Designing a nanobody against a bacterial integron gene cassette protein

The starting design is a nanobody (VHH) that sits mainly against a helix of its target, a bacterial integron gene cassette protein.

Starting design: QVQLVESGGALVQPGGSLRLSCAASGFTLGNYAVRWYRQAPGKEREWVAGILMFLGIPSYEDSVKGRFTISRDDARNTVYLQMNSLKPEDTAVYYCAAIDVWEITVRRRYAYWGQGTQVTVSS

Target: MNMQLLQDIVEREFPDIISSTVLGEVNELRIFLNDGSFMDVWLSLKLNGRYSYHWERRALDNTVYRHDNAPHLKWQSVSTFPKHYHDGSEGNVTASYISDDPEMAVREFLLFVRETVTLRNE

The two are predicted to dock like this:
Amino acid sequence: MNMQLLQDIVEREFPDIISSTVLGEVNELRIFLNDGSFMDVWLSLKLNGRYSYHWERRALDNTVYRHDNAPHLKWQSVSTFPKHYHDGSEGNVTASYISDDPEMAVREFLLFVRETVTLRNE
Amino acid sequence: QVQLVESGGALVQPGGSLRLSCAASGFTLGNYAVRWYRQAPGKEREWVAGILMFLGIPSYEDSVKGRFTISRDDARNTVYLQMNSLKPEDTAVYYCAAIDVWEITVRRRYAYWGQGTQVTVSS
Repeated sequence: MNMQLLQDIVEREFPDIISSTVLGEVNELRIFLNDGSFMDVWLSLKLNGRYSYHWERRALDNTVYRHDNAPHLKWQSVSTFPKHYHDGSEGNVTASYISDDPEMAVREFLLFVRETVTLRNE
Repeated sequence: QVQLVESGGALVQPGGSLRLSCAASGFTLGNYAVRWYRQAPGKEREWVAGILMFLGIPSYEDSVKGRFTISRDDARNTVYLQMNSLKPEDTAVYYCAAIDVWEITVRRRYAYWGQGTQVTVSS
């Protein structure tokens, strides 16, 4: 997967919420957001189709949001297993309906970020 | 003919419950953000709750969190707002809106609005 393609997509389509982006060493993209939070996108090089989309807000309001599909047995009762969603905290896990296509998934999660930030400011 | 219609508003006593409906016709809600707003007399319209339909993720304004719940019926192309433990300060006209959040470059005219439904919480 070309992480630079994802970087180009997010910078082009979400300039209203993104301050900068950085490509990481191991197939990782960090997206710094205007409110001081960030999103980490990780796509496994070894395990095809394995991903993590993490929105880090602990410094702002003590929350985290993450879609990932690591098949931890702890989450096997989630209806979308192995896909699961950490909703506001690590322990609050629900179904994840995020796309398995990274280009769509990054857009979907950034739309969630935009919606969340926009509505908190209105 | 594209339309959003709210229904379910009523007069209820404090502590009561209501379920509002937001039914869409002429388009499918599945790729939209659906938002509930309310407007009390003499006040500005304020956001209450919303859901990104494609992610199934609801969000709530702090004053309604734990009391209001969004649900959906995709077969009926309808979103619901279940309002419990109603308080006099919840009195307002409630509006639903469907926002095409995928149209990054398009102006706000791609939002569909309903006409509103009156909720009155009074003893």

Numbering runs sequentially along each chain, without an antibody scheme. In the binder's CDR2, Leu52, Phe54, Leu55 and Ile57 cover target Tyr85, Ile98, Glu108, Leu111, Phe112 and Glu115. In CDR3, Val101 and Trp102 meet the helix around target Leu111, while Ile104 reaches target Glu13. Arg35 of CDR1 forms a salt bridge with target Glu115 and joins framework Trp47 against target Leu119.

All structures and outcomes here are computed predictions, untested in the laboratory. Each step makes one or more swaps in the current lead, the best design so far.

1. What happens with L52N in CDR2? Result: The swap is predicted to be severely damaging. Leu52 rests against target Phe112 and Glu115, whereas the Asn variant cannot be placed reliably on the target. A polar amide is probably a poor partner for the aromatic ring. The starting design remains the current lead.

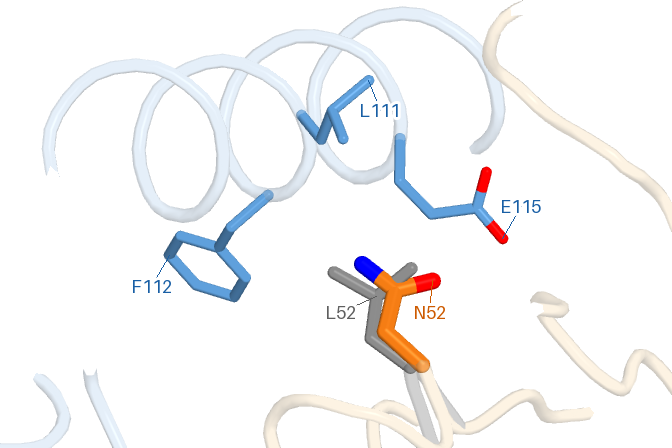
L52N overlaid on the earlier pose, with the old side chain gray, the new one orange and target Leu111, Phe112 and Glu115 blue. Each close-up shows one of several predicted models, with close polar atoms joined by dashes; the description keeps to bonds found in a majority of the models.

2. How does A33G in CDR1 fare? Result: It is predicted to be highly damaging and is dropped. Ala33 only grazes target Glu115, yet with Gly no dependable binding pose emerges. So faint a contact hardly explains the loss; glycine's flexibility may unsettle the loop.

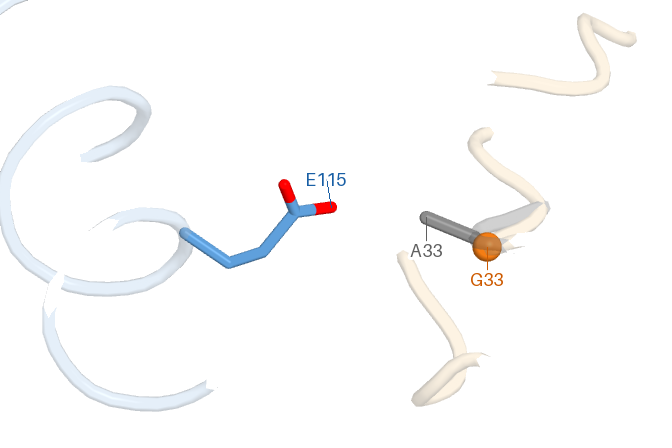
A33G overlaid on the earlier pose, beside target Glu115.

3. What does F54W do in CDR2? Result: This swap is predicted to be very damaging, so Phe stays. Both rings lie against target Glu108 and Leu111, and Trp adds a hydrogen bond to the Glu108 backbone. The contacts do not account for the loss, though the larger ring may fit awkwardly. An extra hydrogen bond need not mean a better design.

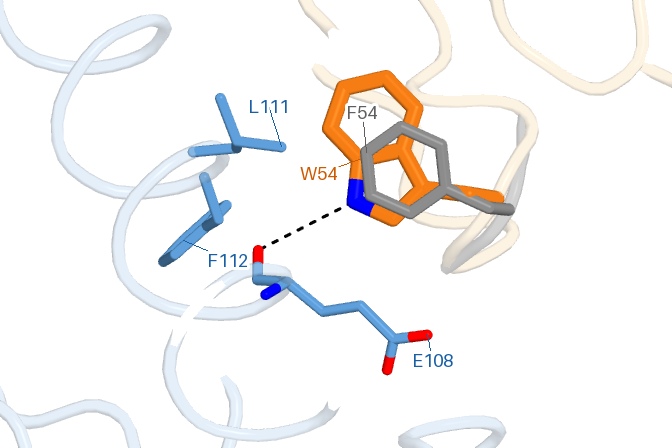
F54W beside target Glu108, Leu111 and Phe112.

4. What follows from G56N with V101L? Result: The pair is predicted to be advantageous, and both enter the current lead. Gly56 has no lasting contact, while Asn56 leans on target Tyr97. Leu101 keeps valine's contact with target Leu111 and extends to Glu115. Binder Arg109 also settles against target Arg114. The larger side chains plausibly fill spare room, but their contributions cannot be separated.

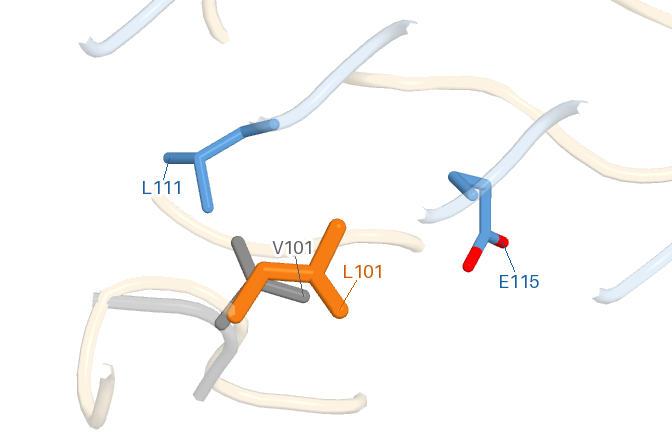
V101L beside target Leu111 and Glu115.

5. What is the effect of L52I? Result: Ile is predicted to be advantageous and is carried forward. It meets the same target residues as Leu, Phe112 and Glu115, while binder Arg109 loses its contact with target Arg114. The partners alone do not explain the gain. Ile stays hydrophobic but branches nearer the backbone, which may suit this space better.

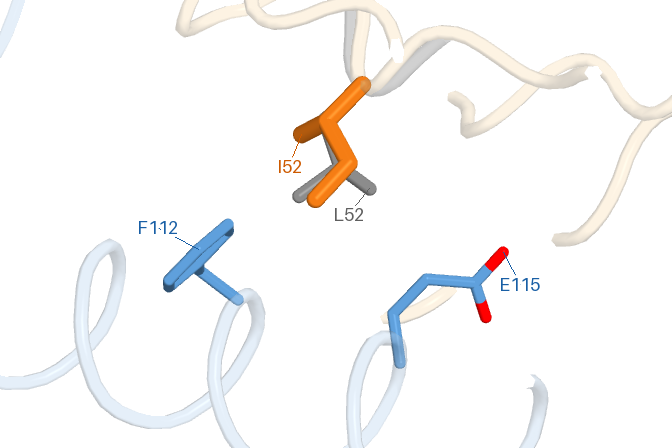
L52I beside target Phe112 and Glu115.

6. How do L101F and I104V fare in CDR3? Result: Together they are predicted to be strongly damaging, and neither is kept. Like Leu, Phe101 contacts target Leu111 and Glu115 and has a backbone hydrogen bond to Arg114. Val104 brushes target Glu13 and Arg114, as Ile does, and also Asp16. Binder Arg109 even gains a salt bridge to target Asp16 and contact with Arg114. No lost contact explains the outcome; crowding by the ring is one possibility.

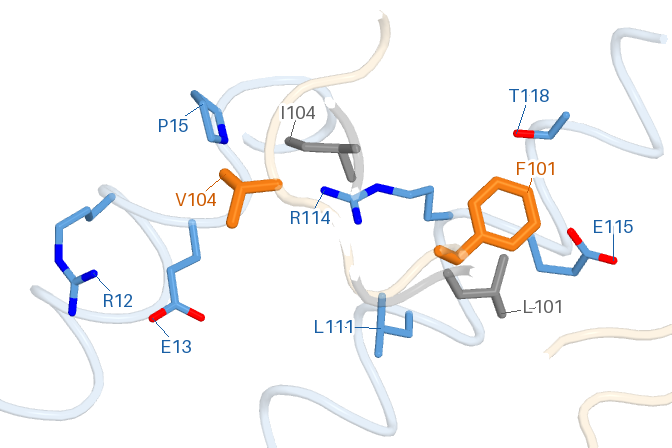
L101F and I104V with target residues including Glu13, Leu111, Arg114 and Glu115.

7. What comes of I52L, I104V and V106T? Result: The combination is predicted to be damaging, so the current lead stands. Leu52 still meets target Phe112 and Glu115. Val104 sits more firmly on target Glu13 but no longer skims Arg114, and binder position 106 has no stable partner as Val or Thr. Undoing step 5 is a likely cause, although the other swaps may contribute.

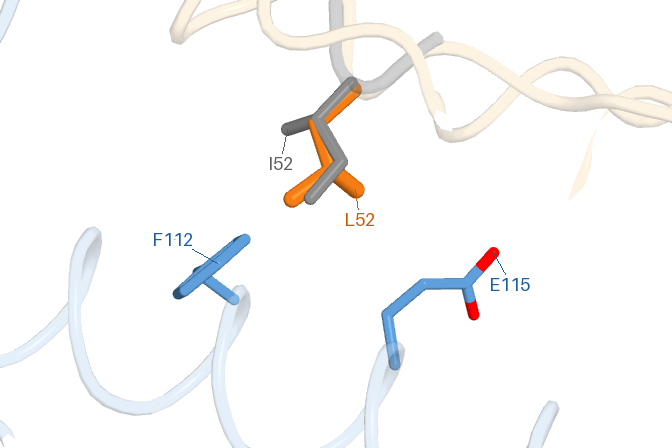
I52L beside target Phe112 and Glu115.

8. What do N31G and V106T do together? Result: They are predicted to be tolerated, with essentially no change, and are not adopted. Neither binder position holds a steady contact with the target before or after, which probably explains the indifference.

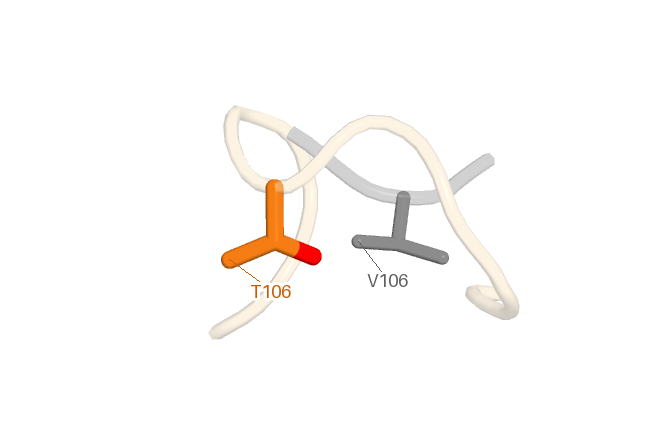
V106T, with no target residue near enough to draw.

9. How does the design respond to A33N and F54S? Result: The pair is predicted to be severely damaging and is discarded. Asn33 loses alanine's light touch on target Glu115. Where Phe54 presses on target Glu108 and Leu111, Ser only skims Tyr97 and Glu108. Binder Arg35 also loses target Leu119. New contacts, from binder Ile104 to target Pro15 and from binder Arg109 to target Asp16 and Arg114, do not compensate. Removing the ring plausibly leaves a gap, but Asn33 may share the blame.

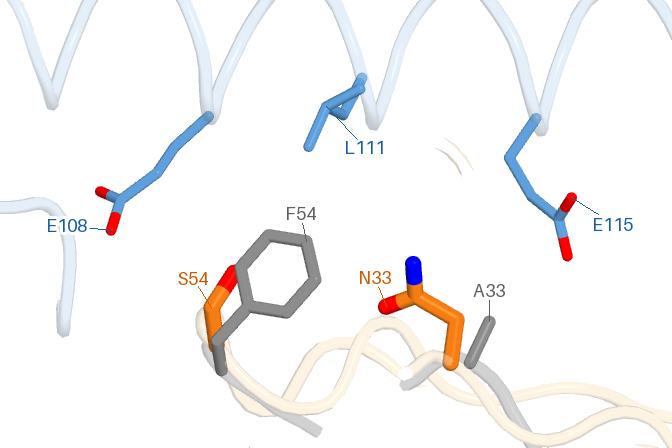
F54S and A33N near target Glu108, Leu111 and Glu115.

10. What happens with S59G, L101Y and W102Y? Result: This set is predicted to be highly damaging and is left behind. Trp102 spans target Met104, Arg107, Glu108 and Leu111, whereas Tyr102 scarcely reaches Met104. Tyr101 retains target Leu111 but loses Glu115 and the backbone hydrogen bond to Arg114. Gly59 gives up a faint contact with target Leu119. Reduced coverage of the helix is the likely problem, though no swap is isolated here.

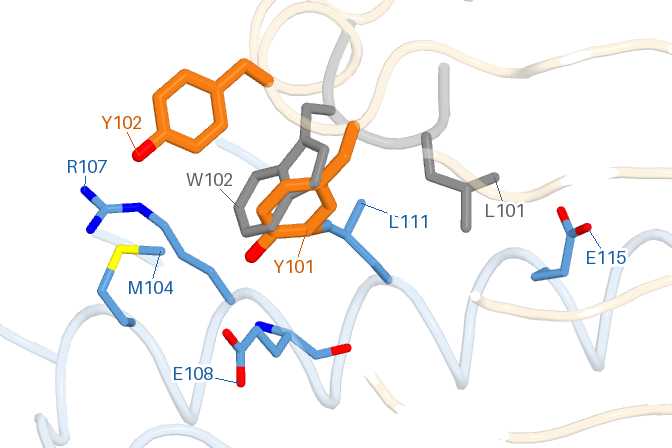
L101Y and W102Y near target Met104, Arg107, Glu108, Leu111 and Glu115.

11. What follows from I104G and R108G? Result: The swaps are predicted to be tolerated, leaving the design about level with the current lead, which is retained. Gly104 touches target Glu13 and Arg114 lightly, as Ile does, and binder position 108 has no persistent partner either way. Neither original side chain appears to carry the interface.

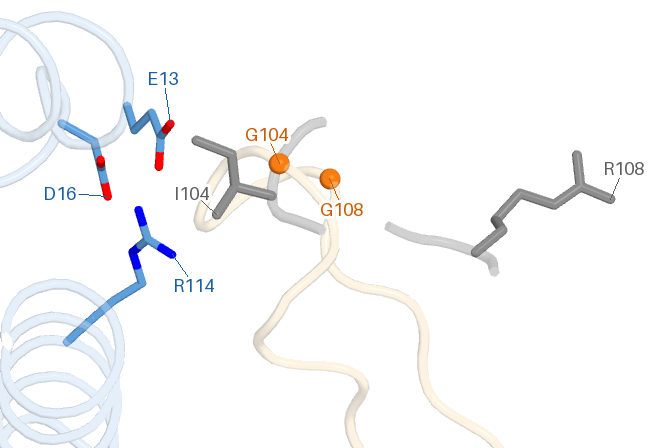
I104G and R108G near target Glu13, Asp16 and Arg114.

12. What does L101Y do alone? Result: It is predicted to be very damaging, and Leu stays. Tyr keeps target Leu111 and the backbone hydrogen bond to Arg114 but loses Glu115. A new hydrogen bond from binder Arg109 to target Thr118 does not rescue it. Together with steps 6 and 10, this suggests that an aromatic ring is too bulky or rigid for this site.

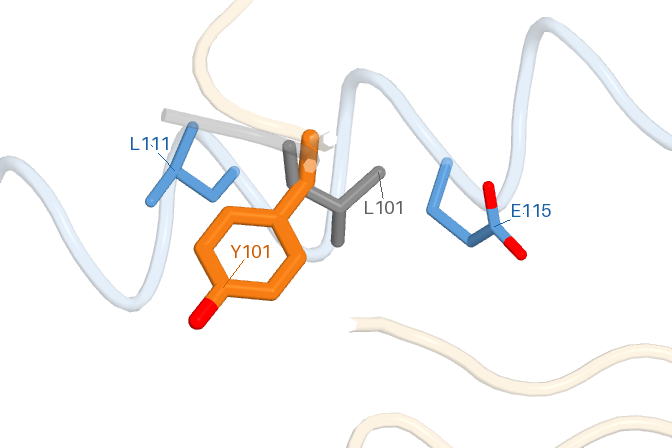
L101Y beside target Leu111 and Glu115.

13. How do R35G, F54Y and I57V fare? Result: They are predicted to be severely damaging and are not kept. The variant has no trustworthy pose, so its contacts are unknown. Gly cannot replace the salt bridge from Arg35 to target Glu115, Tyr adds a hydroxyl to the ring beside target Glu108 and Leu111, and Val shortens the side chain against target Tyr85 and Phe112. Any of these could matter.

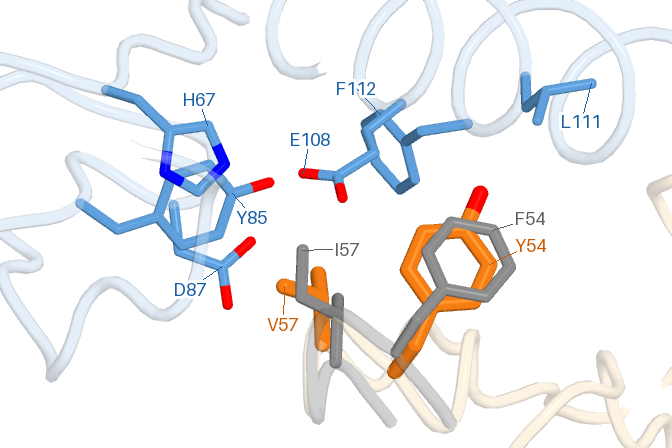
F54Y and I57V with target residues including Tyr85, Glu108, Leu111 and Phe112.

14. What comes of R35L, I52F and F54P? Result: This combination is also predicted to be heavily damaging, and the current lead holds. Again the binder cannot be placed with confidence. Leu35 lacks the charge to pair with target Glu115, Phe52 may crowd target Phe112, and Pro54 removes the aromatic ring from target Leu111 while constraining the loop. Their separate effects remain unresolved.

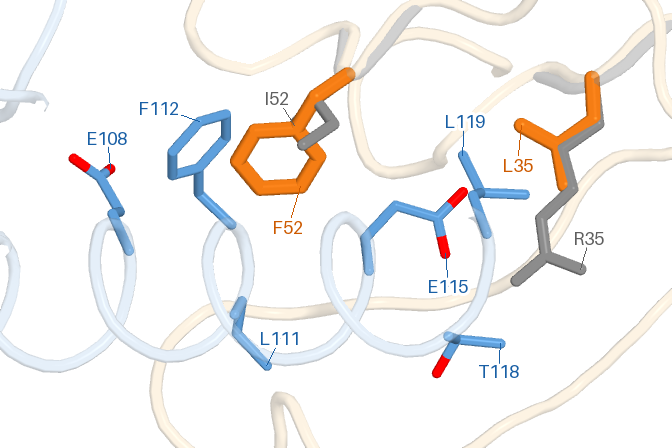
I52F and R35L overlaid on the earlier pose, with target residues including Phe112, Glu115 and Leu119.

15. What is the effect of I99V in CDR3? Result: Val is predicted to be tolerated, making no appreciable difference, so Ile remains. Neither engages the target steadily, and the small trim presumably leaves the loop much as it is.

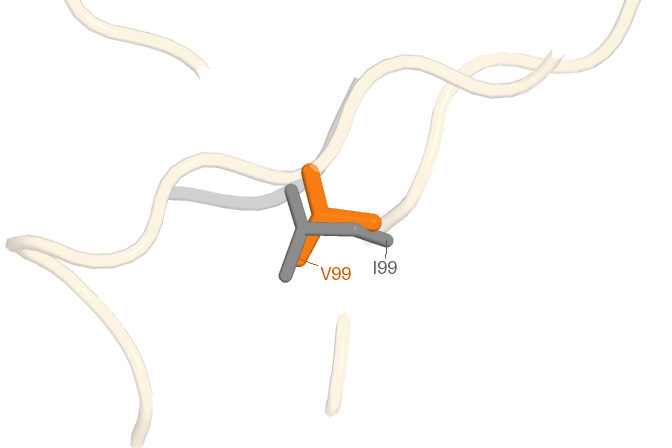
I99V, with no target residue within drawing range.

16. How does the design respond to A33S, I104S and R109E? Result: The set is predicted to be advantageous and joins the current lead. Ser33 turns alanine's slight contact with target Glu115 into a hydrogen bond. Ser104 makes a backbone hydrogen bond to target Arg114, which Ile only brushes. Binder Val106 now rests on Arg114 too and gains a backbone hydrogen bond to target Asp16, suggesting that CDR3 resettles. Glu109 replaces an Arg with no steady contact and brings a like charge near target Glu115. That may be a cost outweighed by the gains, but no swap can be credited alone.

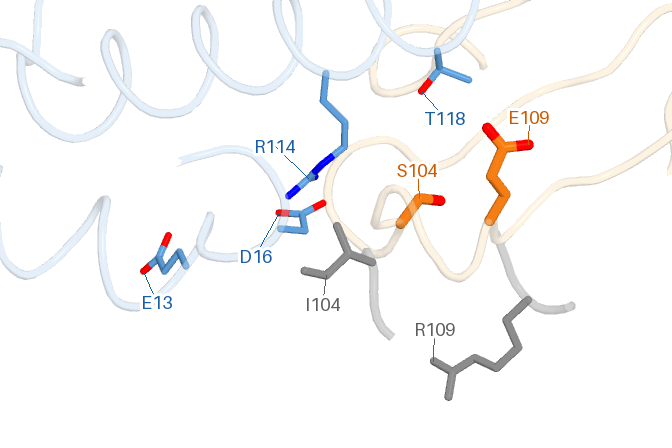
I104S and R109E near target Glu13, Asp16, Arg114 and Thr118.

The best design overall comes from step 16. It carries A33S, L52I, G56N, V101L, I104S and R109E, and is predicted to be far better than the start, with a confidently modelled interface.

Final design: QVQLVESGGALVQPGGSLRLSCAASGFTLGNYSVRWYRQAPGKEREWVAGIIMFLNIPSYEDSVKGRFTISRDDARNTVYLQMNSLKPEDTAVYYCAAIDLWESTVRREYAYWGQGTQVTVSS

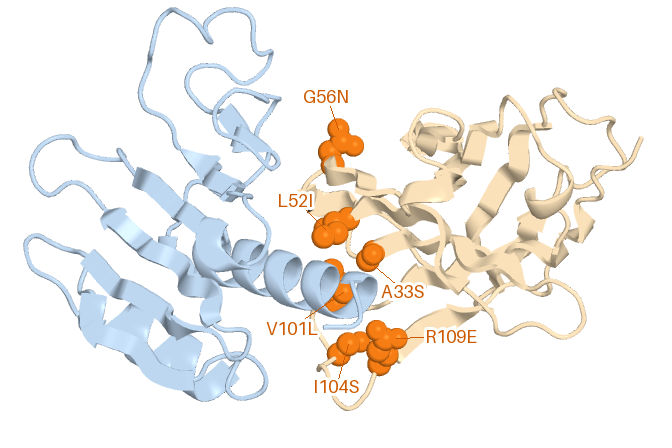
The final complex, with the target pale blue, the binder pale orange and side chains that differ from the start as orange spheres.

For this target, the predictions favor closely fitted hydrophobic side chains along the helix. On the binder, that means Ile52 against target Phe112, Phe54 and Leu101 against target Leu111, and broad Trp102 reaching from target Met104 to Leu111. Binder Trp47, Leu55, Asn56 and Ile57 extend the footprint, though none is tested alone.

The favored polar arrangement has positive Arg35 and small, hydrogen-bonding Ser33 facing target Glu115, with backbone hydrogen bonds linking binder positions 104 and 106 to target Arg114 and Asp16. Binder positions 31, 99 and 108 appear permissive for the swaps tried.

The predictions argue against Gly at binder position 33, Asn at 52, Trp at 54 and aromatic rings at 101. Combinations that replace Arg35, Phe54 or Trp102 also fare poorly, so keeping those residues is the safer choice, even when a variant offers new contacts at the edge of the interface.